# Substitutions in an antibody Fv against a bacterial cold shock protein

The starting design is an antibody Fv that sits against a short helix and neighbouring loops of its target, a bacterial cold shock protein of the CspA family.

Target: MVKGSVKNWNADRGYGFIISDEGDDIFVNANDLHISLQKRGLREGDRVKFDIKTDMKGDRAVNVRLDV

Starting design: VH: QVQLQQSGPGLVKPSQTLSLTCAISGDSINTKGAWWNWIRQSPSRGLEWLGRISYGGGWSNDYALSVKSRITINPDTSKNQFSLQLNSVTPEDTAVYYCARIGFDEELLRSIWGQGTLVTVSS VL: DIQMTQSPSSLSASVGDRVTITCRASQTIDDDLAWYQQKPGKAPKLLIYAADKLQSGVPSRFSGSGSGTDFTLTISSLQPEDFATYYCQQYENLFTFGQGTKVEIK

The predicted pose of the binder on its target:
Amino acid sequence: MVKGSVKNWNADRGYGFIISDEGDDIFVNANDLHISLQKRGLREGDRVKFDIKTDMKGDRAVNVRLDV
Amino acid sequence: QVQLQQSGPGLVKPSQTLSLTCAISGDSINTKGAWWNWIRQSPSRGLEWLGRISYGGGWSNDYALSVKSRITINPDTSKNQFSLQLNSVTPEDTAVYYCARIGFDEELLRSIWGQGTLVTVSS
Amino acid sequence: DIQMTQSPSSLSASVGDRVTITCRASQTIDDDLAWYQQKPGKAPKLLIYAADKLQSGVPSRFSGSGSGTDFTLTISSLQPEDFATYYCQQYENLFTFGQGTKVEIK
């Protein structure tokens, strides 16, 4: 489980970026949000926790939810 | 008021494909944030989540690892329905199958289940 | 895979008894836990979500507690209509159900 802050979120396009606590810039897609955020979405500055999935296009954040 | 109505055959022979359909009324299948699920239940295994589809930045799906090689869930937006296809069935796939709209977002909490369909896999 | 283990598998109790059912996750699920009631021939009904939040229309004798890996459903004063099977379900990552607890009224 990795932690970070939402750098930006494009609600209309359904994607954004997270800056991890270790300083990595990580892509997030609306389809990879935890079920608790599917309606709410992300907001710039949200503290989040997530897993990293690696595929042919690189790393992305998955199962992303608020870190409260 | 959202309702889910299931249809499909209740008897399937081993090695064939189990096919079920869930018709949605009172809501649209592509409602953003809605997760559309298939869940089955047998006396020996209890409730078992099989998979889901949802619409967000496009259609996405997730399947339970135990059935991932055999399962497909598809939307049909023109009919406001979604389907289950489970290939190469065995008697261990005998269960009551439910479709369900399940959400735990506090802005839209939903737990709405279809009526259930008993599917028996037998020669 | 997140495994959910319920105990007991079944129990018998009298009307008016306090009943507790436990559910254990194989890893932390924070408070992403739901409890369902199921009566024969019917689909499961959501009772509790987020470990301790009561769904609308559910009697106040039902309560939930716990976080992390250990969770409890409590029925403070068992009623005849509470004869059912109860399931926990995690939603931290996809869905996993517990194996169920059958509550029989003595």

Every structure and binding outcome here is computed, not measured. Numbering is sequential along each chain, and binder residues are labelled heavy or light.

Heavy Trp35 and Phe104 and light Tyr91 and Phe95 surround target Ile35. Nearby, heavy Asp105 meets target Lys39, light Asp30 pairs with target Lys49, and light Asp32 and Glu92 pair with target Arg65.

## Heavy G33S and G57T

Heavy Gly33, in CDR-H1, grazes target Gln38 and Lys39, while heavy Gly57, in CDR-H2, grazes target Asn31. With serine and threonine there, predicted affinity decreases relative to the start, which remains the working design. The mutant cannot be placed reliably, so contacts offer no explanation.

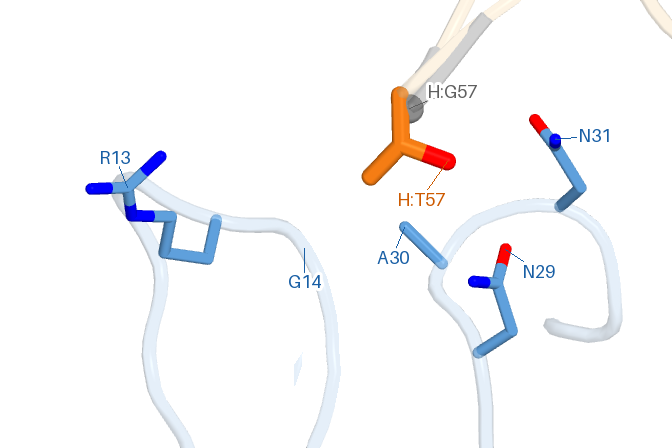
Heavy G57T overlaid on the starting pose, with the old residue gray, the new orange, and target residues including Gly14 and Asn31 blue. The close-ups each come from a single predicted structure, whose polar contacts are dashed; the text counts only contacts that most of the models share.

## Heavy F104I and D105E, light E92D

In CDR-H3, heavy Phe104 rests on target Ile35, and heavy Asp105 hydrogen-bonds to the target backbone at Lys39 and Arg40. Light Glu92 engages target His34, Asn63 and Arg65. The triple mutant loses on predicted affinity and is dropped. Its pose is uncertain, and no single substitution can be blamed.

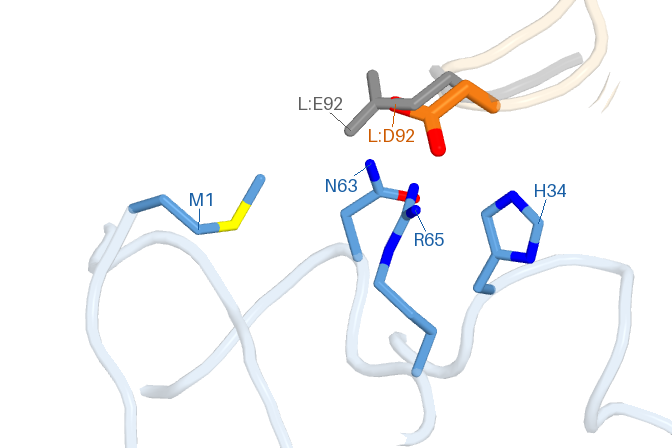
Light E92D overlaid on the starting pose near target His34, Asn63 and Arg65.

## Heavy S54F and G57V

In CDR-H2, heavy Ser54 has no steady contact, and heavy Gly57 only brushes target Asn31. Phenylalanine and valine here are a predicted improvement, and both enter the working design. Heavy Phe54 lies against target Asn31, while heavy Val57 meets target Gly14 and forms a backbone hydrogen bond with that same asparagine. The added packing probably helps.

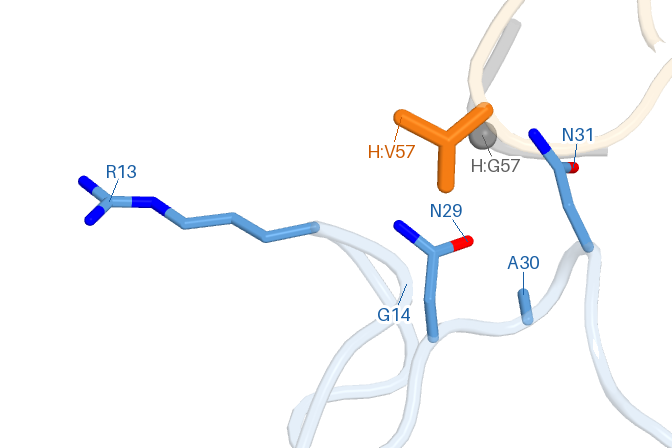
Heavy G57V beside target Arg13, Gly14 and Asn31.

## Heavy G33D

Aspartate replaces heavy Gly33, which lightly touches target Gln38. Modelled engagement wanes sharply, so glycine stays. No dependable pose emerges; there may be little room here for a charged side chain.

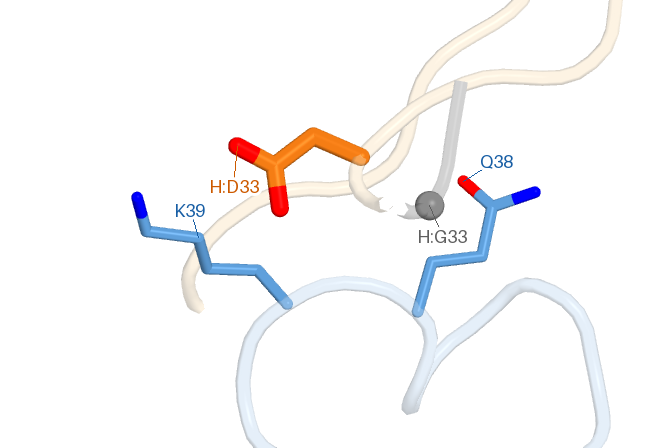
Heavy G33D overlaid on the working design's pose near target Gln38 and Lys39.

## Heavy F104Y, light F95N

Heavy Phe104 and light Phe95 both press against target Ile35. Put simply, tyrosine and asparagine are predicted to make the binder stick far less tightly, and neither is kept. The placement is unresolved, but polar groups plausibly suit this hydrophobic patch poorly.

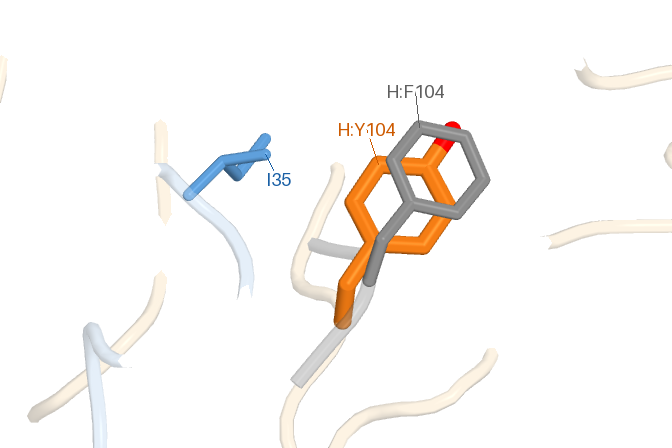
Heavy F104Y overlaid on the working design's pose beside target Ile35.

## Heavy D105Y

Heavy Asp105 lies against target Ser36 and Lys39 and bonds to the adjacent target backbone. With tyrosine, computed binding comes out much weaker, so aspartate stays. No trustworthy pose results; a bulky ring probably cannot reproduce the small carboxylate's hydrogen bonds.

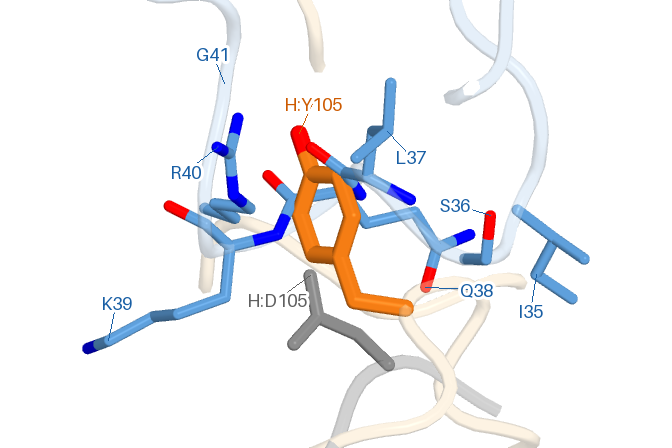
Heavy D105Y overlaid on the working design's pose near target Ser36, Lys39 and Arg40.

## Heavy F104M, light E92D

Heavy Phe104 covers target Ile35, and light Glu92 makes backbone hydrogen bonds with target His34 and Asn63. Following these substitutions, predicted affinity decreases greatly, and both are discarded. Without a reliable pose, the lost ring and the shortened acid both remain suspects.

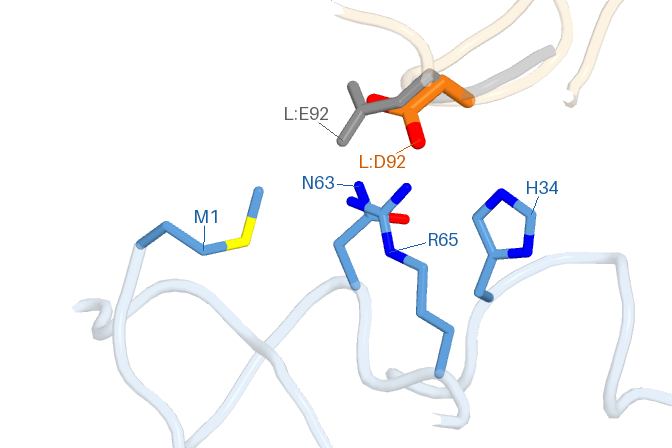
Light E92D overlaid on the working design's pose near target His34, Asn63 and Arg65.

## Heavy F54I and G103L

Heavy Phe54 contacts target Asn31, while heavy Gly103, in CDR-H3, skims target Ile35. The mutant wins on predicted affinity and becomes the working design. Heavy Ile54 only brushes target Gln38, but heavy Leu103 and Lys32 now lean on target Lys39. Heavy Ser60 gains a hydrogen bond to target Asn31 as heavy Val57 loses its own and shifts from target Gly14 to Arg13. The benefit may come from this broader repacking.

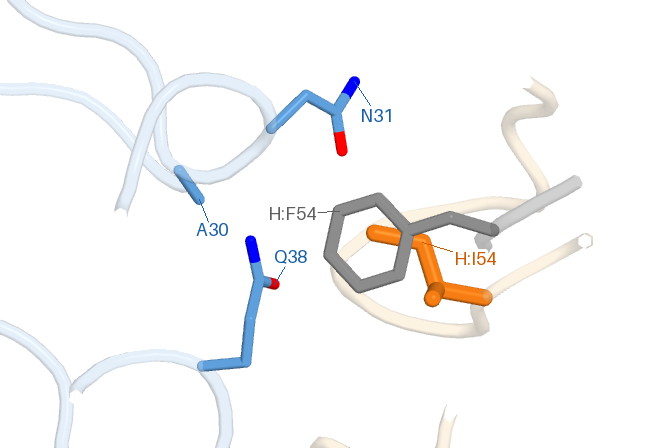
Heavy F54I near target Ala30, Asn31 and Gln38.

## Heavy V57T

Heavy Val57 rests against target Arg13. Threonine here is a probable wash in the prediction, and valine is retained. The contact survives, presumably because the two side chains share a branched shape.

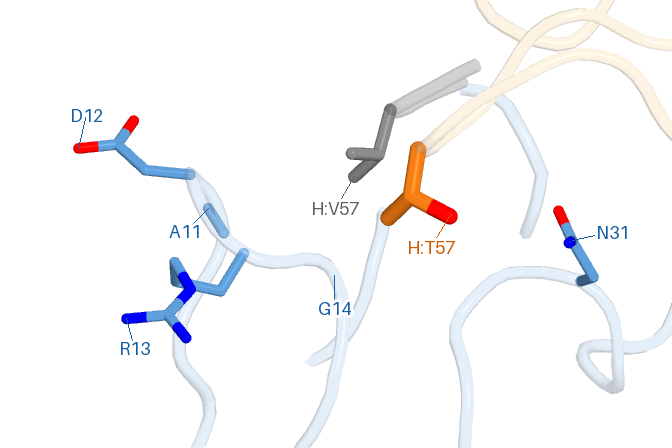
Heavy V57T beside target Asp12, Arg13 and Gly14.

## Heavy K32I

Heavy Lys32, in CDR-H1, lies against target Lys39. With isoleucine, modelled engagement intensifies, and the substitution is carried forward. Heavy Ile32 only grazes target Gln38 and Lys39, so relief of repulsion between the lysines is a likely reason. Elsewhere, heavy Ile54 and Val57 gain contact with target Asn31 and Gly14 respectively, while heavy Leu103 leaves target Lys39.

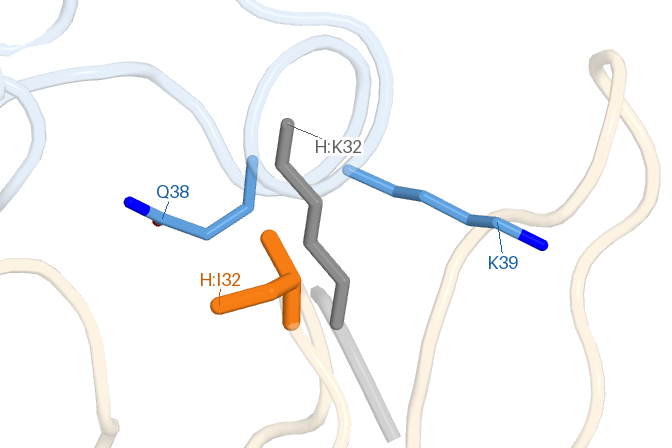
Heavy K32I near target Gln38 and Lys39.

## Heavy G33D and S60T

Heavy Gly33 skims target Gln38 and Lys39, and heavy Ser60, in CDR-H2, contacts target Asn31. This mutant is expected to stick far less tightly and is set aside. Heavy Asp33 reaches target Lys39, and heavy Thr60 hydrogen-bonds to target Asn31. These contacts do not explain the loss, though the earlier result for G33D alone points to the aspartate.

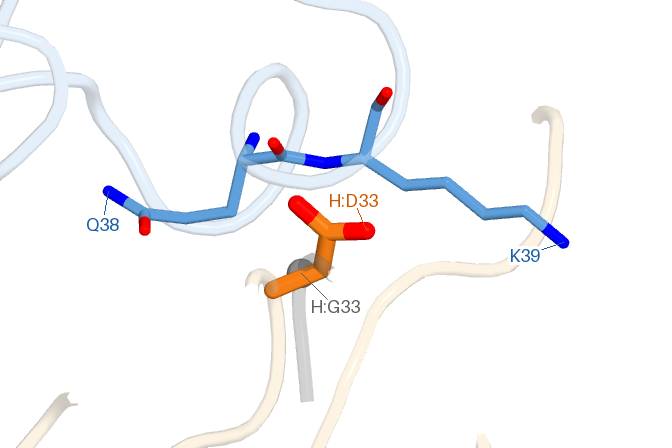
Heavy G33D beside target Gln38 and Lys39.

## Heavy G33A and S60Y, light F95L

Heavy Gly33 borders target Gln38 and Lys39, heavy Ser60 meets target Asn31, and light Phe95 meets target Ile35. With all three replaced, predicted binding comes out far weaker, and the working design stands. Heavy Ala33 and Tyr60 press on their predecessors' neighbours, but light Leu95 has no steady contact, and light Asp30 loses its salt bridge to target Lys49. Poorer packing around target Ile35 may contribute.

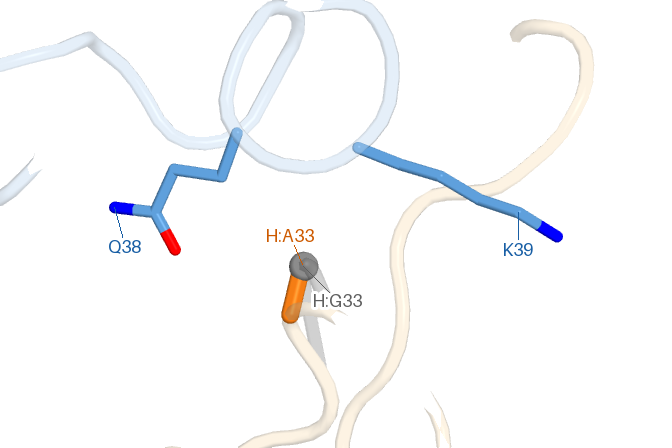
Heavy G33A beside target Gln38 and Lys39.

## Heavy N30T, T31S and G58E

Heavy Asn30 and Thr31, in CDR-H1, and heavy Gly58, in CDR-H2, make no steady target contact. Following their replacement, predicted affinity increases, and all three substitutions are kept. Only heavy Glu58 reaches the target, glancing off its Asn31, while heavy Val57 loses target Gly14. The contacts leave the gain largely unexplained.

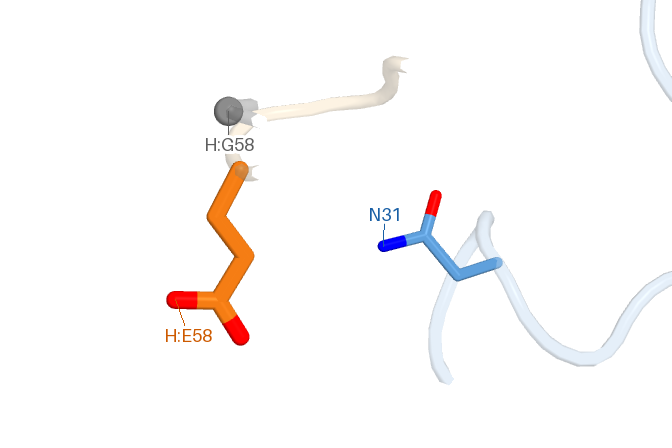
Heavy G58E near target Asn31.

## Heavy G56N

Heavy Gly56, in CDR-H2, makes marginal contact with target Asn31. The asparagine mutant wins on computed affinity and becomes the working design. Heavy Asn56 settles against target Ala30, probably adding surface that glycine cannot supply.

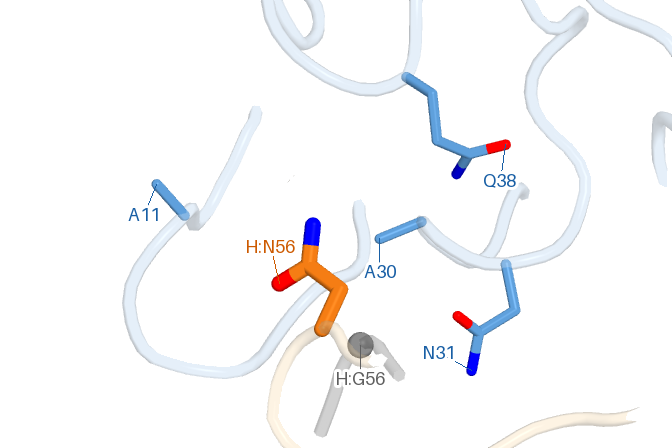
Heavy G56N near target Ala30 and Asn31.

## Heavy W35L and R52Y

Heavy Trp35 contacts target Ile35 and hydrogen-bonds to target Gln38, while heavy Arg52 brushes target Asn31. Leucine and tyrosine here are a predicted impairment and are not adopted. Heavy Leu35 still meets target Ile35 but cannot make the indole's hydrogen bond, and heavy Tyr52 has no steady contact. Either change could be responsible.

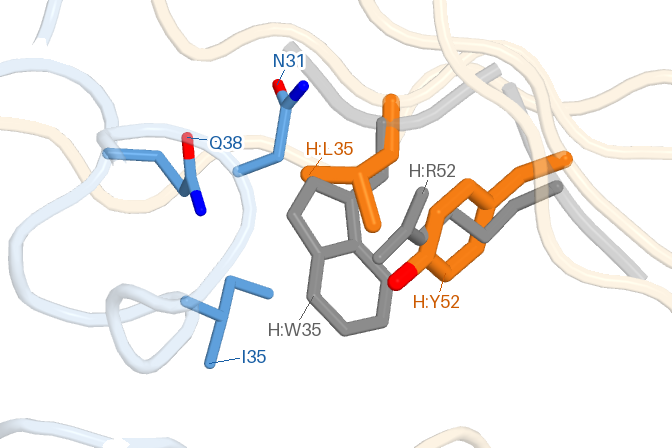
Heavy W35L and R52Y with target Asn31, Ile35 and Gln38.

## The final design and what the target favors

The best design carries heavy N30T, T31S, K32I, S54I, G56N, G57V, G58E and G103L, with the light chain unchanged. It is predicted to bind far better than the start, and its interface is modelled with confidence.

Final design: VH: QVQLQQSGPGLVKPSQTLSLTCAISGDSITSIGAWWNWIRQSPSRGLEWLGRIIYNVEWSNDYALSVKSRITINPDTSKNQFSLQLNSVTPEDTAVYYCARILFDEELLRSIWGQGTLVTVSS VL: DIQMTQSPSSLSASVGDRVTITCRASQTIDDDLAWYQQKPGKAPKLLIYAADKLQSGVPSRFSGSGSGTDFTLTISSLQPEDFATYYCQQYENLFTFGQGTKVEIK

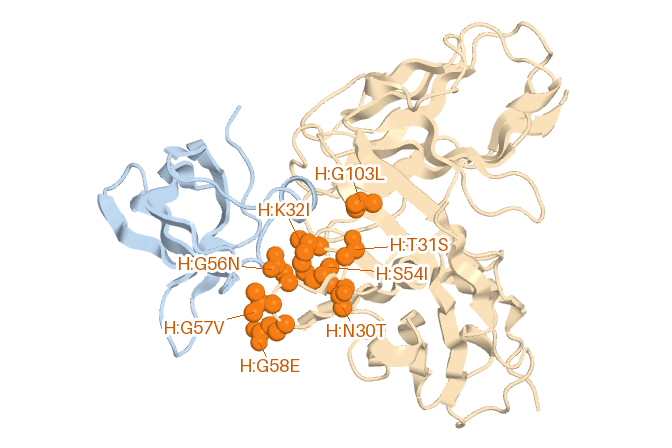
The final complex, with the target pale blue, the binder pale orange, and side chains that differ from the start as orange spheres.

The predictions favor an aromatic enclosure for target Ile35, built from heavy Trp35 and Phe104 and light Tyr91 and Phe95, although no mutant tests one ring alone. They also favor acids opposite the target's basic residues: heavy Asp105 at target Lys39, light Asp30 at target Lys49, and light Asp32 and Glu92 at target Arg65.

At the rim, they favor uncharged isoleucine over lysine at heavy 32 and modest side chains along CDR-H2: isoleucine at heavy 54 against target Asn31, asparagine at heavy 56 against target Ala30, and valine or threonine at heavy 57 against target Arg13. They argue against replacing heavy Gly33, especially with aspartate, putting tyrosine at heavy 105, or making the aromatic enclosure smaller or more polar.